User: The target is a chaperone from Pseudomonadota.

Target sequence: MTQTAIKKAASAAGSQSALARHLKVTPQAVQKMCATGRVPAERVLDIERLTGVHRSELRPDLYPSIPEEAGCCDAKYARHSFAPVVN

Starting antibody Fv, numbered sequentially along each chain: VH: QVQLVQSGAEVKKPGSSVKVSCKASGGSIDAVVYSWVRQAPGQGLEYLGEVKLLLDIVNYNKKFKGRVTITADKSTSTAYMELSSLRSEDTAVYYCARLRGRYYGGRTSKMYWGQGTMVTVSS VL: DVVMTQSPLSLPVTLGQPASISCRSSQSLYHEFFGLELNWFQQRPGQSPRRLIYKASNRDSGVPDRFSGSGSGTDFTLKISRVEAEDVGVYYCMQSRQLPHTFGQGTKLEIK

Folding the sequences together gives this model.
């Protein structure tokens, strides 16, 4: 489900090994992330910071799609407003 | 809002080097790419190279093989481009550009440009 | 290197009328992860370039909606629905699919 996002991040970093070097993890750890599509929660923000791949693509379960960020990009494409329905 | 301020115009002799700076005011350093582009008088745009700030990845246009050096200083938010072995054909305005992308949905945020630095190479 | 070819190179337009600029690449600009890596820039007289469009069809922040981009693979178009006086300048396409990134020759837009 999120395999495309971590592979996109590795591509943006140039290679899996390059991404691993900057995350200070083994190349095998990044390879496993790419193979399984699972990105450890503690790595999500560092990967976003390094590569620009958004946290909500890497772990949508932890970071739902968010409304437009100030000074960012595309209000009409990124804006989701989900008020709690059950309250 | 980011502003990019480049160093001032330079007049250089053939065979020397020039180093142009590009200082960013404000903005996050996350996922930042500084790009360098030049424009000879009356001509189009030409890509020189880029640096991906936090990744320390530098890409060069092979046309300039060995003559262009691109660096950045994270602590001062300043990118540098050095061109060596200058020739009259290197006379141009040199621009830096800064992109801080969010790749969510395949989109990037906004590209900012410096004011340009005229480099004149003459005997 | 990927060759980018623009047409026309000179484009005189009457105020309020549409304008269309073509850009063709020598290779496909499609990336499986990043989409179409085609960009449009505007350079007004005496000014730095300004990005108008990225990924073939997405407007950069602050770009008026009269500017639109379209295309696929190797054939791309920038359209201005109603030309205004402030649109005078040179327009460049640029591919970011392969290194080195390369620009088209530019299209000079002038008001008749």
């Amino acid at each position: 489900m999120t395999q495309t996002a971590i592979k996109k991040a590795a591509s943006a970093a140039g290679s899996q090994s390059a991404l691993a070097r900057h995350l200070k993890v083994t190349p095998q750890a990044v390879q496993k992330m790419c193979a399984t599509g699972r990105v450890p929660a503690e790595r999500v923000l560092d990967i976003e910071r390094l590569t620009g791949v958004h946290r909500s693509e890497l772990r949508p379960d932890l970071y739902p799609s968010i409304p437009e960020e100030a000074g960012c990009c595309d209000a009409k494409y990124a804006r989701h407003s989900f008020a709690p329905v059950v309250n | 809002q980011v502003q990019l301020v480049q160093s001032g115009a330079e007049v250089k002799k053939p065979g020397s080097s020039v180093k142009v700076s590009c200082k960013a005011s404000g903005g996050s350093i996350d996922a930042v790419v500084y790009s360098w582009v030049r424009q000879a008088p009356g001509q189009g745009l030409e890509y020189l190279g880029e640096v991906k700030l936090l990744l320390d990845i530098v890409n060069y246009n092979k046309k300039f093989k060995g003559r262009v050096t691109i660096t950045a200083d994270k602590s001062t938010s300043t990118a540098y481009m050095e061109l060596s072995s200058l020739r009259s054909e290197d006379t141009a305005v040199y621009y830096c550009a800064r992109l801080r992308g969010r790749y969510y949905g395949g989109r990037t945020s906004k590209m900012y440009w410096g004011q340009g630095t005229m480099v004149t190479v003459s005997s | 290197d990927v060759v980018m070819t623009q047409s026309p190179l000179s484009l005189p337009v009457t105020l309020g009328q549409p304008a269309s600029i073509s850009c063709r690449s020598s290779q496909s600009l499609y990336h499986e992860f990043f989409g179409l890596e085609l960009n449009w820039f505007q350079q007004r007289p005496g000014q730095s370039p300004r990005r108008l469009i990225y990924k073939a069809s997405n407007r950069d922040s602050g770009v008026p909606d009269r500017f639109s981009g379209s295309g696929s693979g190797t054939d791309f178009t920038l359209k201005i629905s109603r030309v205004e006086a402030e649109d005078v300048g040179v327009y460049y396409c640029m591919q970011s699919r392969q290194l080195p990134h390369t620009f088209g020759q530019g299209t000079k837009l002038e008001i008749k």

Reply: Every structure and effect on binding here comes from computational assessment of the interface rather than from experiment.

User: What does L to Y at position 54 of VH do?

Reply: Predicted binding is essentially unchanged, so the starting design remains the parent sequence. That design has no reliable placement on the target, leaving no old contacts to compare. In the candidate, Y54 in CDR-H2 hydrogen-bonds to target H22 through its backbone, a contact that does not require a tyrosine ring.

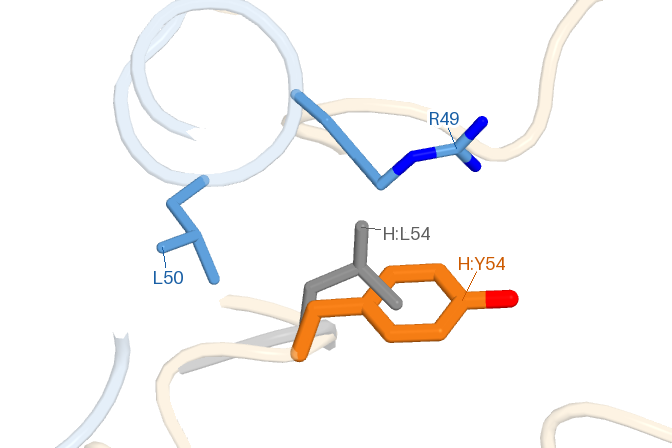
VH L to Y at position 54, with the old side chain gray, the new one orange and target R49 and L50 blue. Throughout, dashed lines are the polar contacts of just the one model drawn; the description keeps to bonds found in a majority of the models.

User: How about D to Y at position 30 with I to V at position 57, both in VH?

Reply: This candidate ranks worse and is dropped. CDR-H1 trades a negative charge for a bulky ring, while CDR-H2 loses a methyl group. Neither complex is modelled reliably, so contacts cannot tell us which swap is responsible.

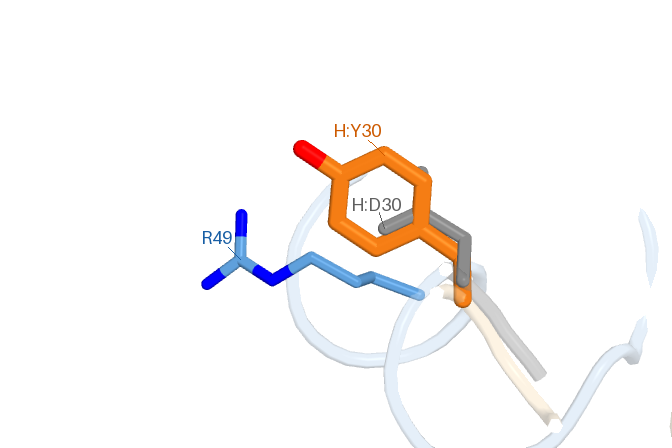
VH D to Y at position 30, shown with target R49.

User: And L to D at position 55 of VH?

Reply: Predicted binding is reduced, and L55 stays. There are no dependable contacts before or after, but one possibility is that this CDR-H2 position suits a hydrophobic side chain better than a charged one.

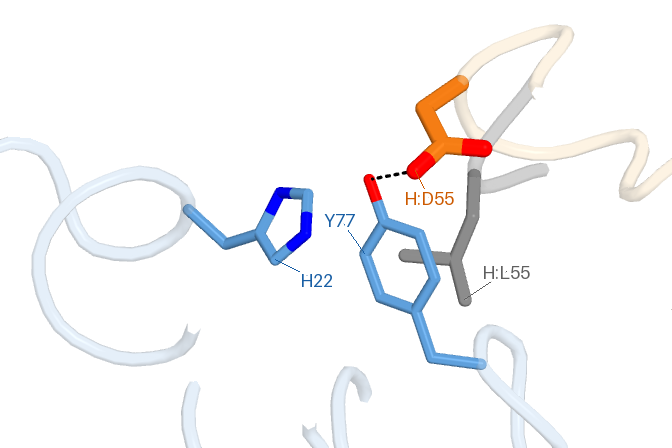
VH L to D at position 55 with target H22 and Y77, the old binder laid onto the new pose.

User: What about L to F at position 55 of VH?

Reply: That also ranks worse than the parent sequence, again without a trustworthy pose. Phenylalanine is hydrophobic too, so the aspartate and phenylalanine results together suggest that leucine's size and shape matter as well.

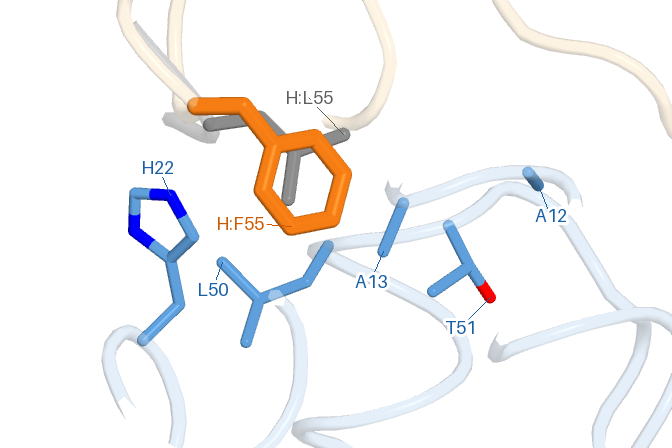
VH L to F at position 55, shown with target A12, A13, H22, L50 and T51.

User: What happens with G to Q at position 101 of VH?

Reply: Predicted binding improves, and this candidate becomes the parent sequence. The complex now has a credible pose, in which Q101 of CDR-H3 only grazes target T51 and G52. Such light contact hardly explains the gain. Replacing a flexible glycine may instead steady the loop.

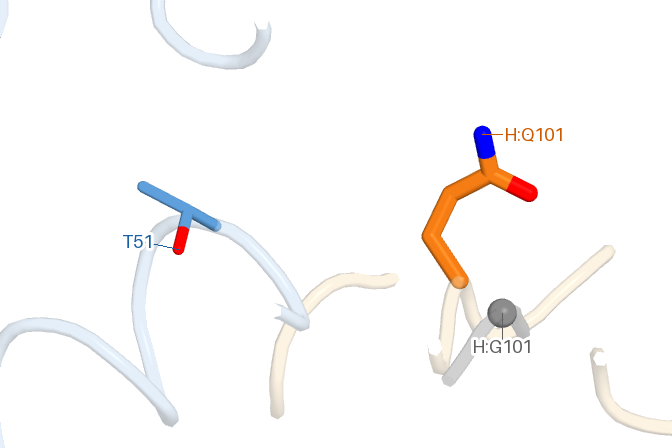
VH G to Q at position 101, shown with target T51.

User: How does K to N at position 52 of VH fare alongside F to Y at position 33 of VL?

Reply: It ranks far worse, and neither swap is kept. In the parent sequence, VH K52 hydrogen-bonds to the backbone of target A12, while VL F33 in CDR-L1 lies against target Q3, K7, K8 and S11. The candidate cannot be placed reliably. Asparagine may be too short to replace lysine, or tyrosine's hydroxyl may fit poorly; this pair alone cannot distinguish them.

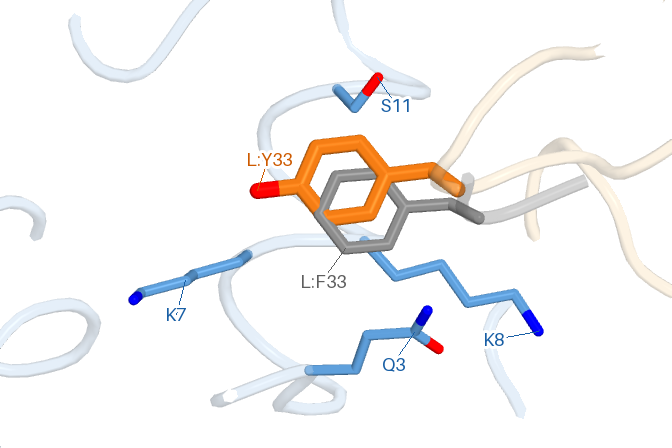
VL F to Y at position 33 with target Q3, K7, K8 and S11, the candidate laid onto the parent's pose.

User: What does I to V at position 57 of VH do alone?

Reply: It ranks about the same, so I57 stays. Isoleucine rests against target A13, whereas the smaller valine only brushes A13, A18 and R21. Elsewhere, VH L54 gains a backbone hydrogen bond to target H22, VH Y103 meets target A12, and VH Y104 exchanges packing against target I66 for a hydrogen bond to S65. These changes may offset each other. The result also casts suspicion on VH Y30 in the earlier pair, although the parent sequence differs.

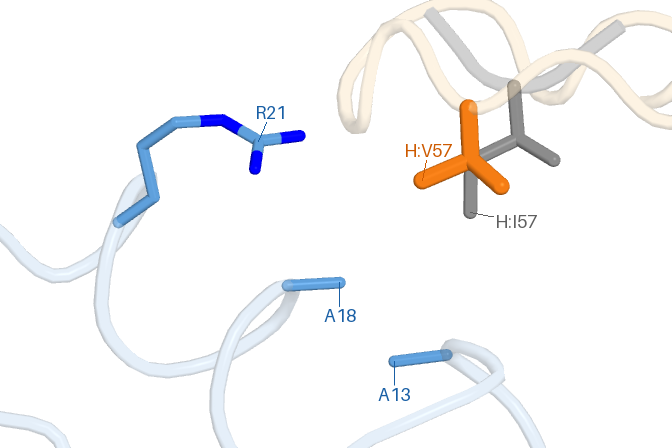
VH I to V at position 57, shown with target A13, A18 and R21.

User: What about D to V at position 30 plus Y to V at position 103, both in VH?

Reply: Predicted binding is sharply reduced, and the parent sequence stands. VH D30 forms a salt bridge with target R49. VH Y103 lies against target K8, G52 and V53, with a backbone-to-backbone hydrogen bond to G52. With the valines, no dependable pose remains. Valine cannot form the salt bridge and lacks tyrosine's reach, so either loss could contribute.

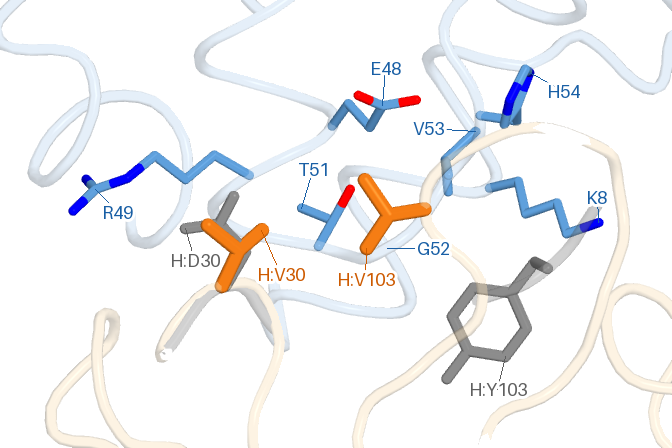
VH Y to V at position 103 and D to V at position 30, laid onto the parent's pose, with target K8, E48, R49 and T51 through H54.

User: And Q to E at position 101 of VH?

Reply: The ranking hardly moves, and Q101 is retained. Glutamate skims target T51 and G52 just as glutamine does, though the binder repositions and VH Y104 loses its packing against target I66. A negative charge seems to offer little at this lightly engaged position.

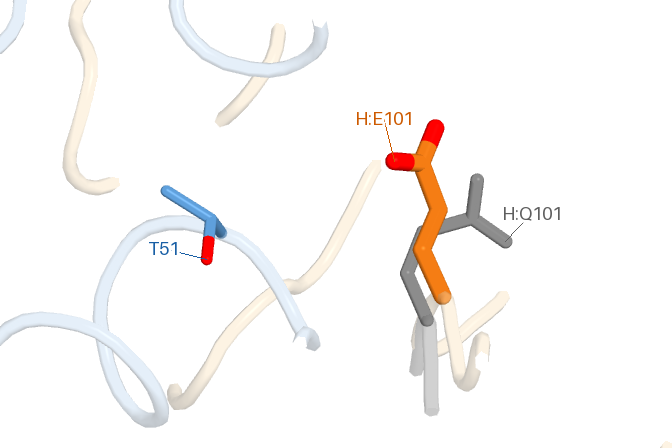
VH Q to E at position 101, shown with target T51.

User: What comes of A to S at position 31 with Y to F at position 104, both in VH?

Reply: The candidate ranks better, and both swaps enter the parent sequence. VH S31 keeps alanine's backbone-to-backbone hydrogen bond with target R49. VH F104 gives up tyrosine's hydrogen bond to the backbone of target I66, but still lies against H54 and I66 and now also S65. The hydroxyl appears dispensable, though neither swap can be credited separately.

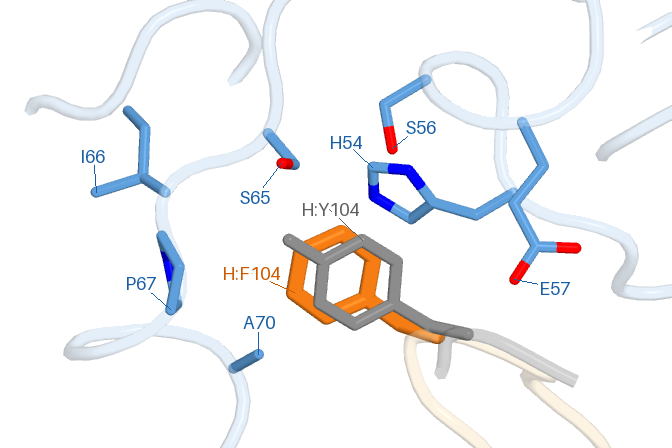
VH Y to F at position 104, shown with target residues including H54, S65 and I66.

User: What does F to Y at position 33 of VL do by itself?

Reply: Predicted binding is about unchanged, so F33 stays. Either ring sits against the target helix at T4, K7, K8 and S11. Since the hydroxyl is tolerated here, losing VH K52 is the likelier cause of the earlier large drop, albeit in a different parent sequence.

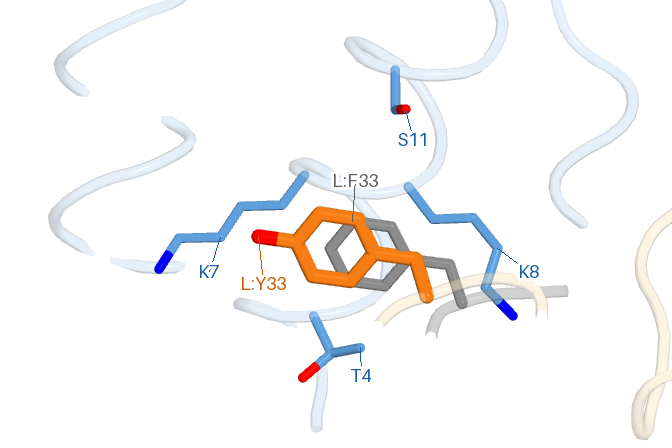
VL F to Y at position 33, shown with target T4, K7, K8 and S11.

User: How about F to G at position 104 of VH?

Reply: This ranks better and becomes the parent sequence. The ring's packing against target H54, S65 and I66 gives way to faint contact with H54 and E57, and the binder settles differently. VH Y103 gains a backbone-to-backbone hydrogen bond with target H54, while VH R107 gains a salt bridge to target E48 and a hydrogen bond to the backbone of G52. Glycine's small size and flexibility plausibly let its CDR-H3 neighbours fit more closely.

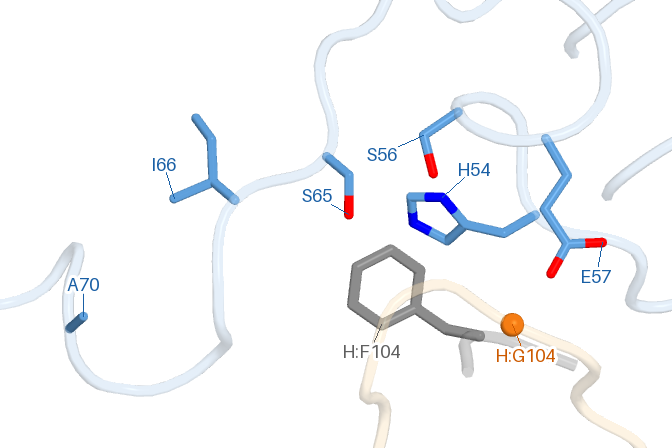
VH F to G at position 104, shown with target residues including H54, E57, S65 and I66.

User: What follows from S to H at position 31 of VH?

Reply: Predicted binding stays level, and S31 is kept. Histidine preserves the backbone pairing with target R49, adds hydrogen bonds to the backbones of E48 and R49, and leans on G52. The contacts do not explain why these additions bring no gain.

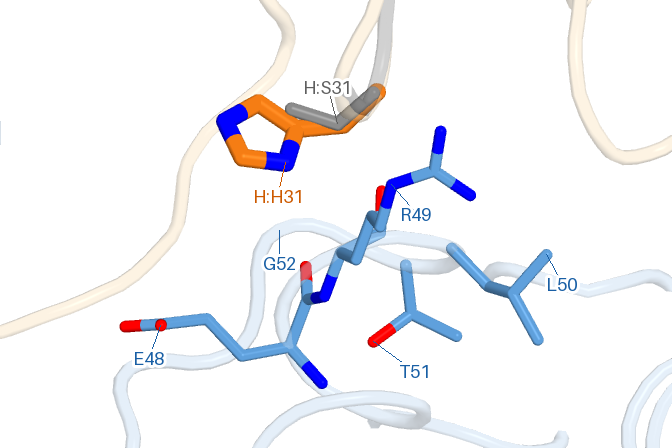
VH S to H at position 31, shown with target E48 through G52.

User: And D to Q at position 30 with K to G at position 52, both in VH?

Reply: That candidate ranks far worse and is discarded. In the parent sequence, VH D30 rests against target R49 and VH K52 hydrogen-bonds to the backbone of target A12; afterwards, the binder's placement is uncertain. Glutamine removes the charge beside R49, and glycine removes the lysine side chain entirely. Both positions figure in earlier losses, but neither is changed alone.

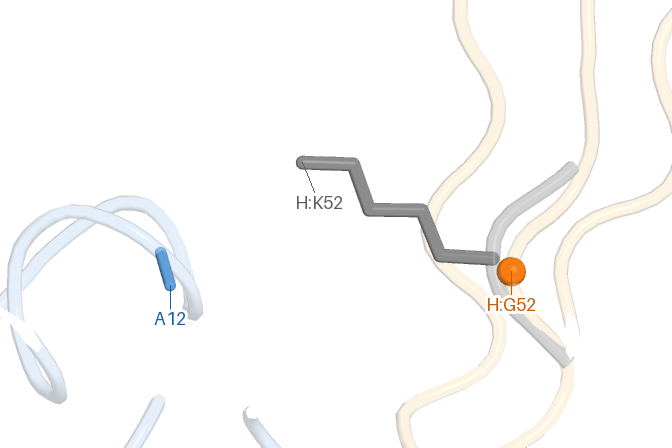
VH K to G at position 52 with target A12, the candidate laid onto the parent's pose.

User: What does R to S at position 107 of VH do?

Reply: It ranks about the same, so R107 remains. Arginine makes a salt bridge with target E48, bonds to the G52 backbone and lies against H54, while serine holds no consistent contact. Perhaps the cost of immobilizing arginine and stripping away its water cancels what those contacts provide.

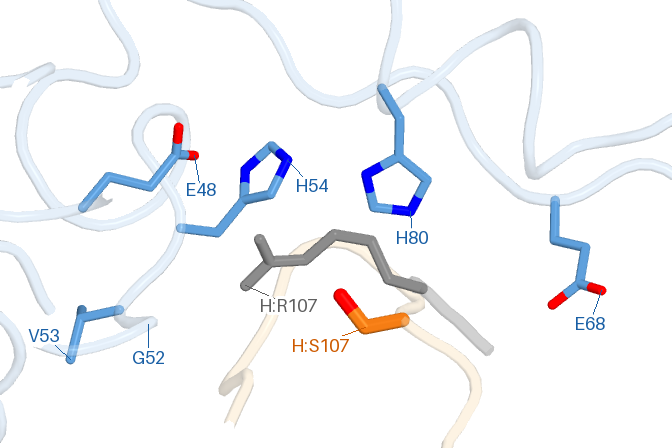
VH R to S at position 107, shown with target residues including E48, G52 and H54.

User: How does Y to E at position 103 of VH fare?

Reply: Predicted binding is effectively unchanged, and Y103 stays. Glutamate loses the packing against target G52 but keeps that against K8 and V53, along with the backbone hydrogen bonds to G52 and H54. The binder moves, and VH D30 regains its salt bridge with target R49. In this parent sequence, the backbone at VH 103 may matter more than the ring.

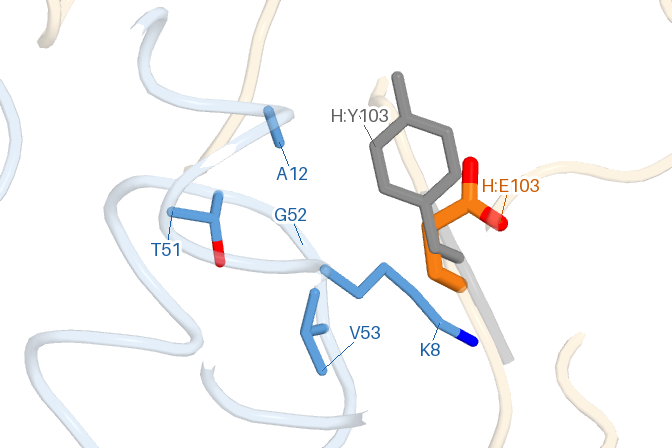
VH Y to E at position 103, shown with target K8, A12, T51, G52 and V53.

User: What about Q to S at position 101 of VH?

Reply: The candidate ranks level with the parent sequence and is not carried forward. The pose adjusts, but serine, like glutamine, only grazes target T51 and G52. With glutamine, glutamate and serine behaving alike, the earlier gain probably reflects replacing glycine rather than any particular contact.

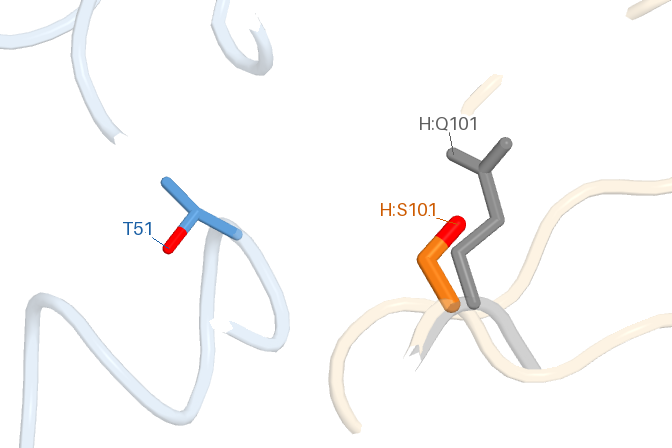
VH Q to S at position 101, shown with target T51.

User: Which design ranks best overall?

Reply: The current parent sequence, which ranks far better than the start and has a moderately confident predicted interface. Its swaps are all in VH: A to S at position 31, G to Q at position 101, and Y to G at position 104 by way of F.

Final sequence: VH: QVQLVQSGAEVKKPGSSVKVSCKASGGSIDSVVYSWVRQAPGQGLEYLGEVKLLLDIVNYNKKFKGRVTITADKSTSTAYMELSSLRSEDTAVYYCARLRQRYGGGRTSKMYWGQGTMVTVSS VL: DVVMTQSPLSLPVTLGQPASISCRSSQSLYHEFFGLELNWFQQRPGQSPRRLIYKASNRDSGVPDRFSGSGSGTDFTLKISRVEAEDVGVYYCMQSRQLPHTFGQGTKLEIK

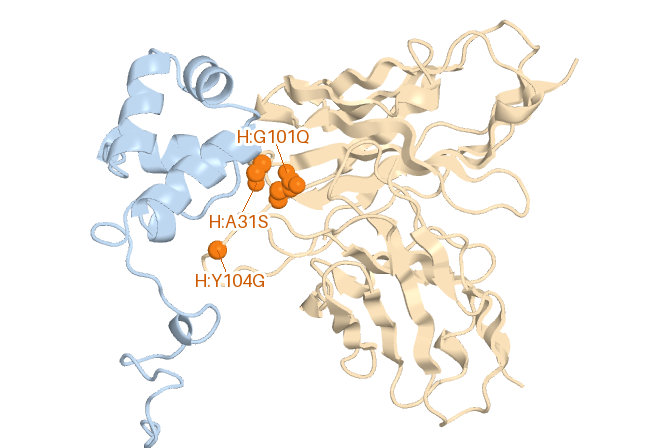
The whole final complex, with the target pale blue, the binder pale orange and side chains that differ from the start as orange spheres.

User: What does this target want from a binder?

Reply: The predictions favor aromatic rings against the target helix spanning T4 to A12, supplied by VL F33 and F34, with tyrosine also accepted at 33. Aliphatic CDR-H2 residues cover the adjoining surface: VH L54 meets target R49, VH L55 meets target A13, H22 and L50, and VH I57, for which valine also serves, meets target A13. They also favor keeping VH K52 for its hydrogen bond to the target A12 backbone, and VH D30 beside target R49, though both preferences are inferred from paired swaps.

Much of the remaining recognition uses the binder's backbone: VH S31 with target R49, VH Y103 with target G52 and H54, and VH T108 with target E68. CDR-H3 shape therefore seems important, with glutamine, glutamate or serine preferred to glycine at VH 101, and glycine preferred to an aromatic ring at VH 104. Extra side-chain contacts at VH 31 and 107 bring no clear predicted benefit. The changes the predictions discourage are aspartate or phenylalanine at VH 55, and combinations that give up VH D30 or K52.